The target is a bacterial protein containing a DUF469 domain. Its binding site centers on a glycine-rich strand, flanked by hydrophobic and acidic helix residues and by a loop rich in aromatic side chains.

Target sequence: MKKRLRKKKHQGEFKEWGRQLVITRNTKDGFDEFLDAFIEKAIEANNCYCGGGGKEDSLDVVVELGRMADDPDGRFKRITDWLDTRHDVVRYRAGTMFDLWHGSFEDIEEKSE

The starting design is a 91-residue minibinder: QRRRKRDRRYIMVEPTDEELEKLNQPLSEEEEYELRKRMLDRLEEELEEMLAEGKNIEAVEKGLRIVELWKERAKKQPPPDDYIFVIIPPQ

Predicted complex (target, then binder):
Amino acid sequence: MKKRLRKKKHQGEFKEWGRQLVITRNTKDGFDEFLDAFIEKAIEANNCYCGGGGKEDSLDVVVELGRMADDPDGRFKRITDWLDTRHDVVRYRAGTMFDLWHGSFEDIEEKSE
Amino acid sequence: QRRRKRDRRYIMVEPTDEELEKLNQPLSEEEEYELRKRMLDRLEEELEEMLAEGKNIEAVEKGLRIVELWKERAKKQPPPDDYIFVIIPPQ
């Protein structure tokens, strides 16, 4: 397959990787501040994209972590390192790394209690 | 708010007052799917408008793919009661 076609189809070295991230906070207050900080300081700061939903004490997103050359594992670690600095975050769960364009993510069972 | 600074802001869809009222009641799987689908469809429409305007094409295409992934998940499981979608354009 030619390089231009691989790039157009997000294949080979142009695959983009994703991961689900489920975040639980210790408070229902301040969700808008948390979301703004998460997007600016965890996602945008690491050149990632995300989308999902949440409110109050919960956020559930799919994060686009870039191509293999962008170090998706490293990007994800920096995102979770930022979460570790948040005193309002009590836990988070991560899905497996998946092919954003050709795969799908599976549900993550809640195991904590 | 919809007047966010520059293209680095996220896009958010909130439930309408009608949708919030429904989310506070027990829902069948079908009702939950339809409610979630309506919210995802609104987000998709906003992204498609941005794509047609030529703004942030790379981010909008990723956003549209992420919406597709969430639509697939919505078919398999009931969504949470309350639900807001967020898509981040690139820097």
């Amino acid at each position: 397959m030619k390089k231009r076609l691989r790039k157009k189809k997000h294949q080979g070295e142009f695959k983009e990787w994703g991961r689900q991230l489920v975040i639980t906070r210790n408070t229902k207050d301040g969700f808008d501040e948390f979301l703004d900080a998460f997007i600016e300081k965890a996602i945008e700061a690491n050149n990632c994209y995300c989308g999902g939903g949440g409110k109050e004490d919960s956020l559930d997103v799919v994060v686009e972590l870039g191509r293999m050359a962008d170090d998706p594992d490293g990007r994800f670690k920096r995102i979770t390192d930022w979460l570790d600095t948040r005193h309002d975050v009590v836990r988070y769960r991560a899905g497996t790394m998946f092919d954003l364009w050709h795969g799908s993510f599976e549900d993550i069972e809640e195991k904590s209690e | 708010q919809r007047r966010r600074k520059r293209d680095r802001r996220y896009i958010m869809v909130e439930p309408t007052d009608e949708e919030l009222e429904k989310l506070n009641q027990p829902l069948s799987e079908e009702e939950e799917y339809e409610l979630r689908k309506r919210m995802l469809d609104r987000l998709e429409e906003e992204l498609e408008e941005m794509l047609a305007e030529g703004k942030n094409i790379e981010a909008v295409e990723k956003g549209l793919r992420i919406v597709e992934l969430w639509k697939e998940r919505a078919k398999k499981q009931p969504p949470p009661d309350d639900y807001i979608f967020v898509i981040i354009p690139p820097q």

All structures here are computed, as is every verdict on whether a mutation strengthens, weakens or maintains binding; nothing is measured.

The binder's second strand pairs with the target's Cys50–Gly54 stretch, while its third helix lies across the target's sheet and reaches the aromatic loop. Each mutant is made from the working design, meaning the best so far. Residues belong to the binder unless marked as the target's.

With Glu61→Arg/Lys62→Glu/Arg65→Glu/Val86→Pro, predicted affinity decreases sharply. The mutant cannot be placed reliably, so only the old contacts offer clues. Lys62 formed salt bridges with target Glu16 and Glu64, which glutamate would repel, and Arg65 hydrogen-bonded to the aromatic loop's backbone. Val86 paired with target Gly52, and proline has no amide hydrogen to donate.

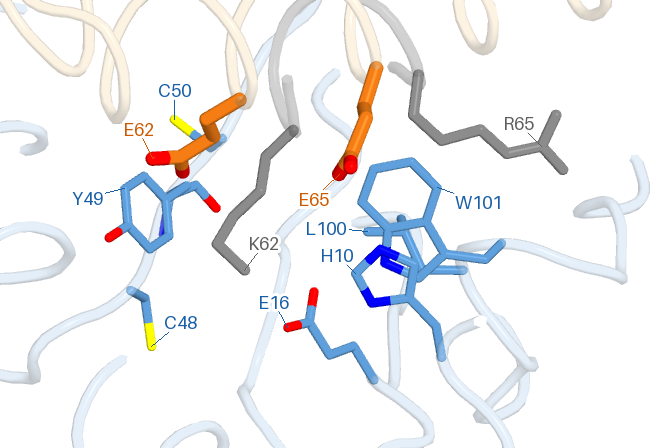
Arg65→Glu/Lys62→Glu laid onto the earlier pose, with old side chains gray, new ones orange, and target residues including Glu16 and Trp101 blue. Throughout, dashed lines are the polar contacts of just the one model drawn; the description keeps to bonds found in a majority of the models.

Arg8→Lys/Glu58→Arg/Asp82→Ala/Ile88→Tyr ranks about level with the start. Lys8 gains a salt bridge to target Asp36, while position 82 loses one to target Lys55. Tyr88 packs against target Glu44 and Tyr49 but gives up a backbone hydrogen bond, so gains and losses may cancel.

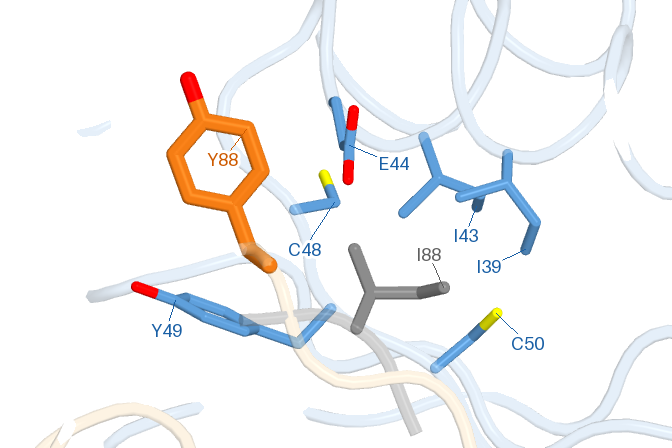
Ile88→Tyr beside target Ile39, Glu44 and Tyr49.

Glu58→Gln/Leu69→Val/Asp82→Tyr/Gln91→Val leaves computed binding essentially unchanged. In the third helix, Gln58 removes a negative charge near target Glu16, but the shorter Val69 loses target Phe98 and Ser104, keeping only Phe105. Tyr82 trades a salt bridge for contact with the glycine-rich strand.

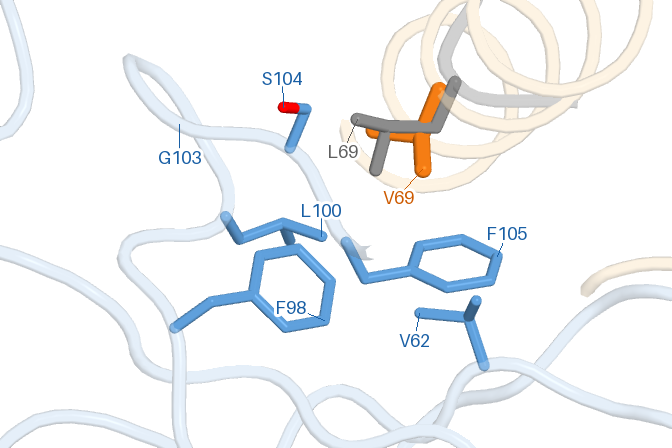
Leu69→Val near target Phe98, Ser104 and Phe105.

Arg73→Ile/Asp81→Ala/Tyr83→Phe/Ile87→Tyr ranks better and becomes the working design. Two previously little-used strand positions now engage: Phe83 meets target Phe31 and Leu59, while Tyr87 lies against target Ile39, Ile43 and Tyr49 and hydrogen-bonds to target Glu44. Both also pair with the target's backbone. Covering this hydrophobic surface plausibly outweighs losing Arg73's salt bridges to target Asp60 and Asp107, although no single mutation can be credited.

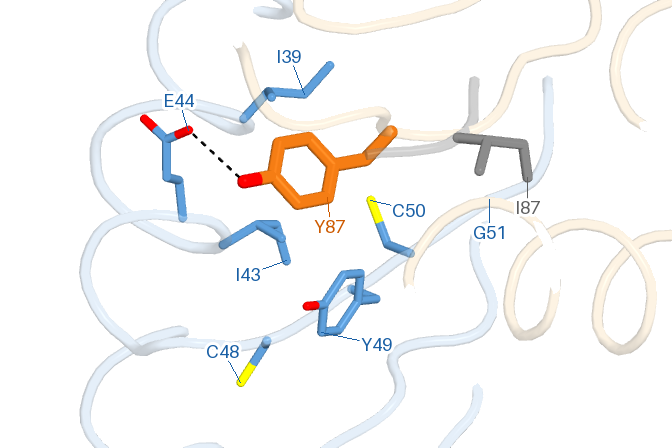
Ile87→Tyr among target Ile39, Ile43, Glu44 and Tyr49.

Glu58→Phe/Trp70→Ser/Tyr87→Leu is expected to hurt. Trp70, in the third helix, covered target Gly52 and Asp60 through Val62, whereas serine hardly reaches the sheet. Leu87 keeps the backbone pairing but loses target Ile43 and the hydrogen bond to target Glu44. Either loss of bulk could be responsible.

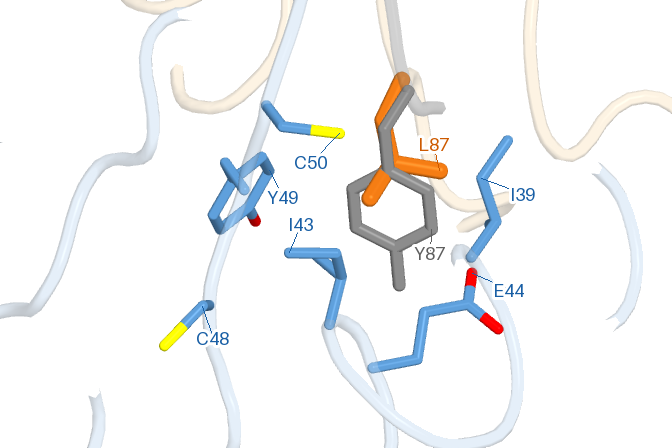
Tyr87→Leu facing target Ile39, Ile43 and Glu44.

For Tyr10→Trp/Glu58→Trp/Ile84→Asn/Phe85→Ile, computed binding goes down steeply. The Phe85 ring reached from the binder's strand to both the target's helix (Leu35, Ile39) and its sheet (including Leu59, Val61). Isoleucine retains the backbone hydrogen bond but packs only against target Leu35, probably leaving that space underfilled. Trp10 also loses touch with target Ile39.

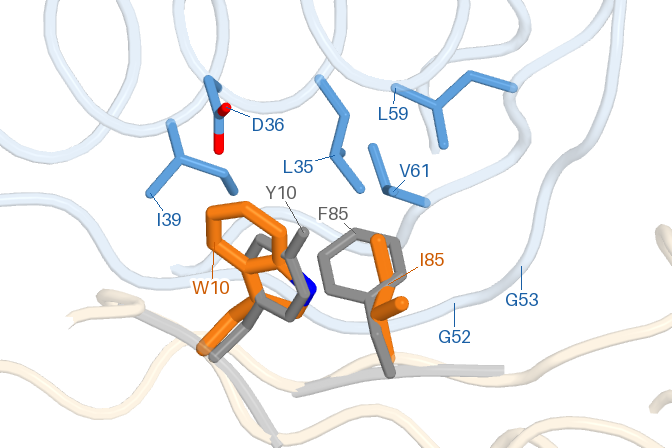
Phe85→Ile/Tyr10→Trp with target Leu35, Asp36, Ile39 and Val61.

Arg9→Lys/Ile66→Val/Phe83→Trp ranks worse. Lys9 preserves a salt bridge to target Glu44, but the smaller Val66 loses target Cys50 and Val62, and its helix neighbor Trp70 also sheds contacts. Trp83, despite its size, no longer reaches target Lys55 or Leu59: a larger ring need not fit more closely.

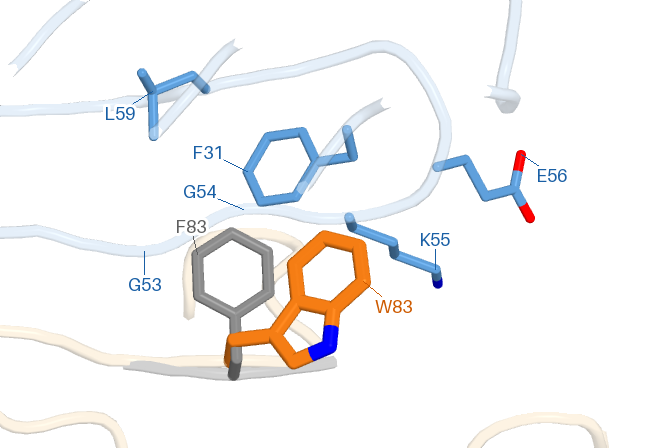
Phe83→Trp next to target Phe31, Lys55 and Leu59.

Predicted affinity holds steady with Arg4→Ile/Trp70→Leu/Ile73→Lys/Ala81→Ile. Of the tryptophan's partners, Leu70 keeps only target Gly52. Possible compensation comes from Lys73, which forms a salt bridge with target Asp60, and Ile81, which rests on target Gly54.

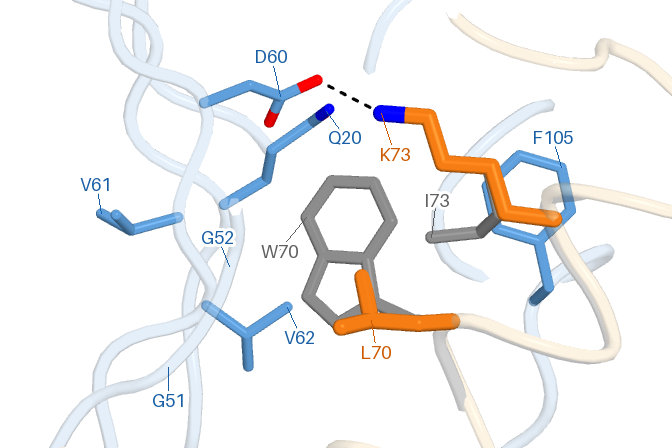
Trp70→Leu/Ile73→Lys near target Gly52, Asp60 and Phe105.

With Trp70→Leu/Pro79→Lys/Ile84→Val, predicted affinity increases, and all three mutations enter the working design. Here Leu70 sits on target Gly51, Gly52 and Val62; glycines have no side chain, so a leucine can approach their backbone closely. Elsewhere, Arg36 gains a salt bridge to target Asp60. Yet Lys79 lies near the like-charged target Arg93, Val84 only grazes the target, and Leu70 also appeared in the preceding neutral mutant, so the contacts do not clearly explain the gain.

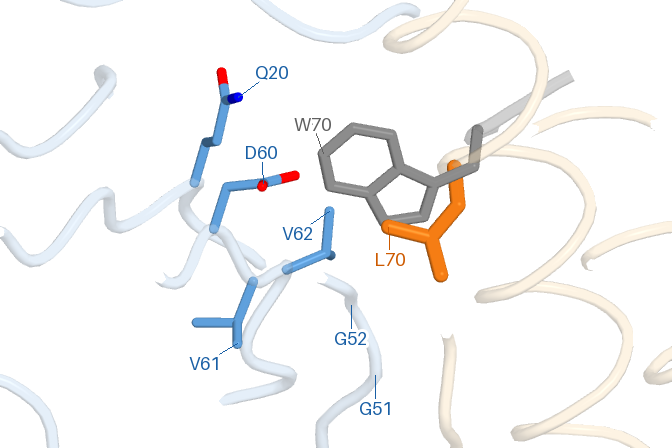
Trp70→Leu over target Gly51, Gly52 and Val62.

Ile73→Asn/Asp82→Val/Tyr87→Ile is expected to hurt. Ile87 touches the same target residues as tyrosine but has no hydroxyl to bond with target Glu44. The polar Asn73 keeps target Phe105 and loses target Gln20. Either change may matter, while Val82 simply preserves the existing contacts.

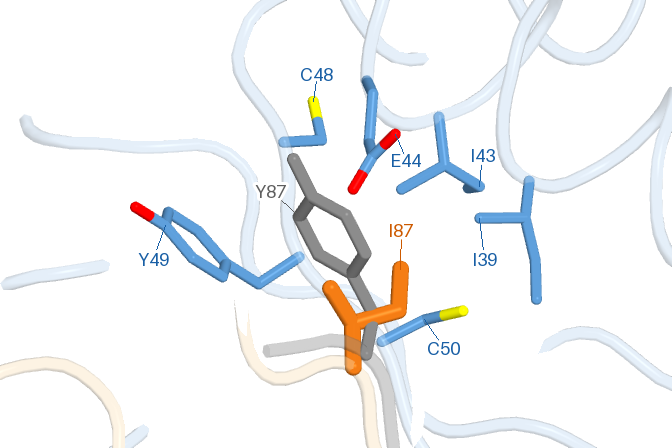
Tyr87→Ile beside target Ile43, Glu44 and Tyr49.

Arg36→Ser/Phe85→Pro/Val86→Ile ranks far worse. Proline removes both the ring's extensive packing and position 85's backbone hydrogen bond to target Gly52. The binder shifts, with Ile86 taking over that bond, which suggests disturbed strand pairing. Ser36 also drops the salt bridge to target Asp60.

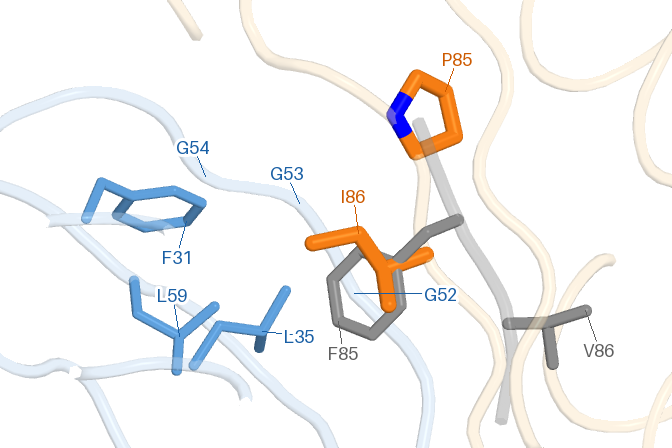
Phe85→Pro/Val86→Ile near target Leu35 and Gly52, with the old binder laid onto the new pose.

Arg65→Trp/Ile66→Met/Pro80→His/Tyr87→Met makes computed binding go down. Trp65 still leans on target Leu100 and Trp101 but lacks arginine's hydrogen bonds to that loop's backbone, and Met87 loses the bond to target Glu44. Met66 touches more of the sheet, apparently without making up for the lost polar contacts.

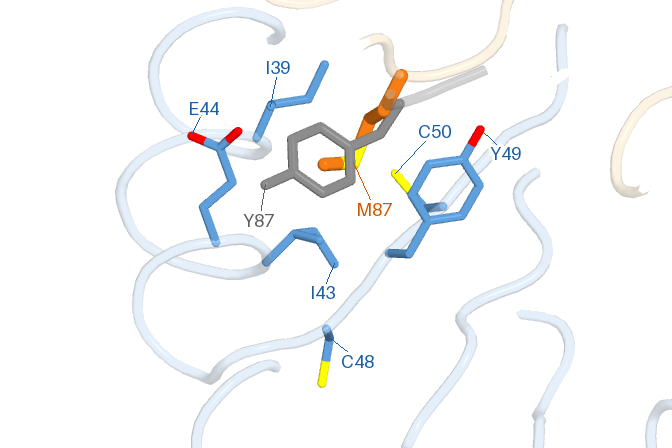
Tyr87→Met among target Ile39, Glu44 and Tyr49.

Arg3→Gln/Lys62→Arg/Arg65→Asn/Phe85→Lys is expected to hurt greatly. Lys85 brings a charge to a hydrophobic site and keeps only target Leu35 of the ring's packing partners, a likely cost. Asn65 holds less of the aromatic loop, and Gln3 loses a salt bridge to target Asp32. Arg62 retains lysine's salt bridges.

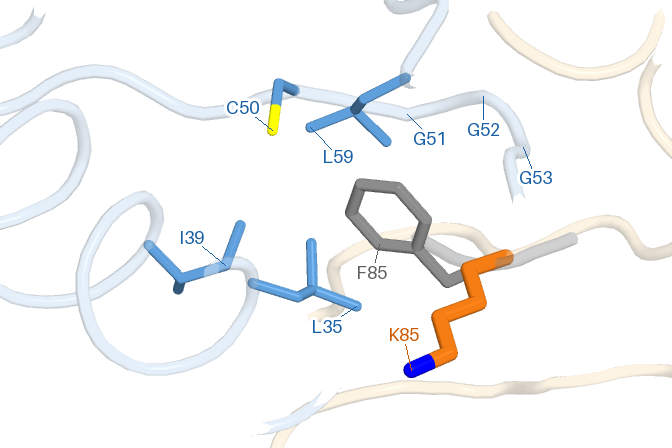
Phe85→Lys with target Leu35, Ile39 and Gly52.

Arg36→Leu/Ile73→Trp/Ala81→Tyr ranks about the same as the working design. Trp73 spreads onto target Val22, Val61 and Val62, and Tyr81 hydrogen-bonds to target Asp60, whose salt bridge passes from Arg36 to Lys79. Extra contact here brings no evident net benefit.

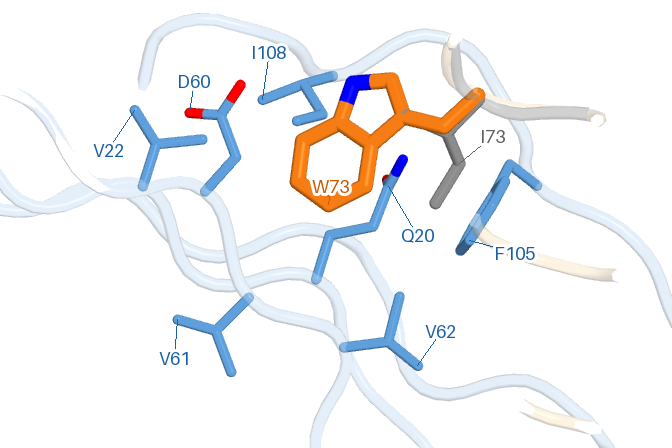
Ile73→Trp near target Gln20, Val22, Val62 and Phe105.

With Leu70→Trp/Ile73→Arg/Phe83→Tyr/Tyr87→Ile, predicted affinity decreases. All four restore starting residues. Arg73 regains its salt bridges, Trp70 covers more surface, and Tyr83 matches phenylalanine's contacts. Ile87 again lacks the hydrogen bond to target Glu44, a recurring suspect, though Arg36 and Lys62 each lose a salt bridge too.

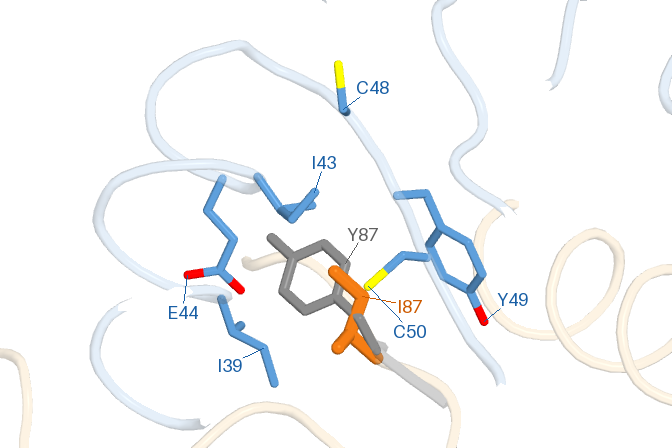
Tyr87→Ile facing target Ile39, Ile43 and Glu44.

Arg2→His/Arg9→His/Ala81→Gln is expected to make little difference. All three lie in loops. Position 2 has no lasting target contact, His9 replaces the salt bridge to target Glu44 with a hydrogen bond, and Gln81 adds one to the backbone of target Gly53.

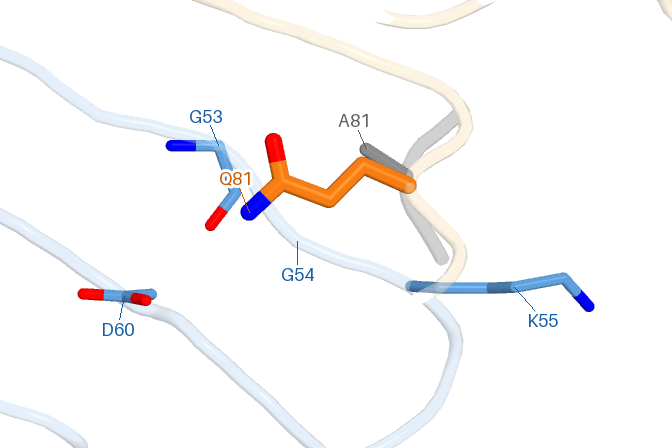
Ala81→Gln beside target Gly53 and Gly54.

For Arg3→Glu/Asp82→Glu/Val84→Lys, computed binding goes down. Glu3 forfeits the salt bridge to target Asp32, and Glu82 keeps its strand pairing but brings its charge close to target Glu56. Lys84 makes as little contact as valine did. Poorer charge matching is a reasonable interpretation.

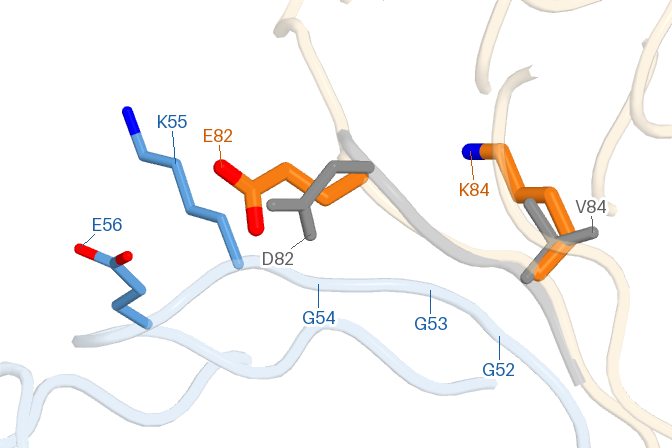
Asp82→Glu/Val84→Lys along target Gly52 through Glu56.

Arg36→Lys/Arg65→Lys/Leu69→Ile leaves predicted affinity about where it was. Lys65 keeps arginine's packing and its hydrogen bond to the backbone of target Trp101, while Ile69 still meets target Phe98 and Leu100. Lys36 lets go of target Asp60, but Lys79 takes its place. These conservative exchanges seem to preserve enough of the original chemistry.

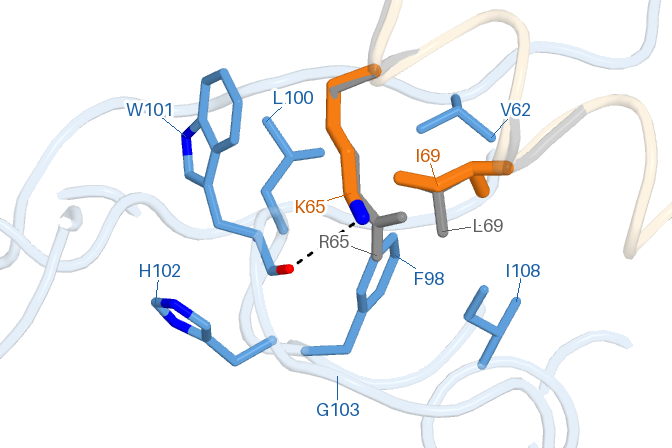
Arg65→Lys/Leu69→Ile with target Phe98, Leu100 and Trp101.

The best design overall carries Trp70→Leu/Arg73→Ile/Pro79→Lys/Asp81→Ala/Tyr83→Phe/Ile84→Val/Ile87→Tyr. It ranks far better than the start, and its interface is predicted with confidence.

Final sequence: QRRRKRDRRYIMVEPTDEELEKLNQPLSEEEEYELRKRMLDRLEEELEEMLAEGKNIEAVEKGLRIVELLKEIAKKQPKPADFVFVYIPPQ

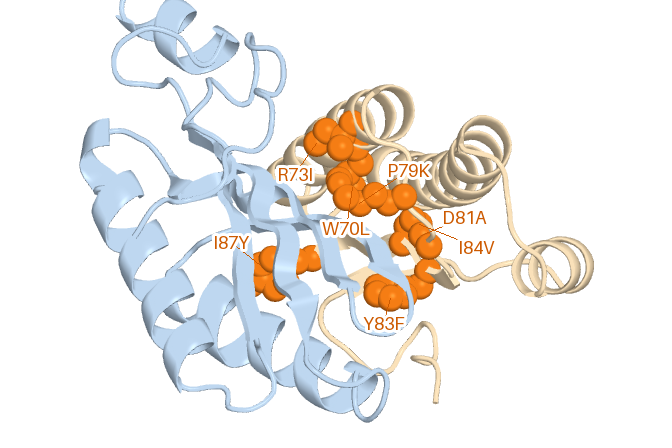
The final complex, with the target pale blue, the binder pale orange, and side chains that differ from the start as orange spheres.

The predictions favor a binder strand that pairs with target Cys50, Gly52 and Gly54 and presents aromatic rings at alternating positions: Phe83 toward target Phe31, Phe85 between the target's helix and sheet, and Tyr87 across target Ile39 and Ile43, hydrogen-bonded to target Glu44. Every mutant replacing Phe85 ranks far worse, and every one replacing Tyr87 ranks worse, although other mutations always accompany these.

On the third helix, the favored pattern is a positive charge at 62 for target Glu16 and Glu64, a long hydrogen-bond donor such as arginine or lysine at 65, and hydrophobic side chains at 66, 69 and 70, with isoleucine the safest choice at 66. Positions 36, 73 and 81 accept more variety.

The predictions argue against proline in the middle of the pairing strand, a smaller or charged residue at 85, tryptophan at 83, serine at 70, and new negative charges beside the target's acidic residues.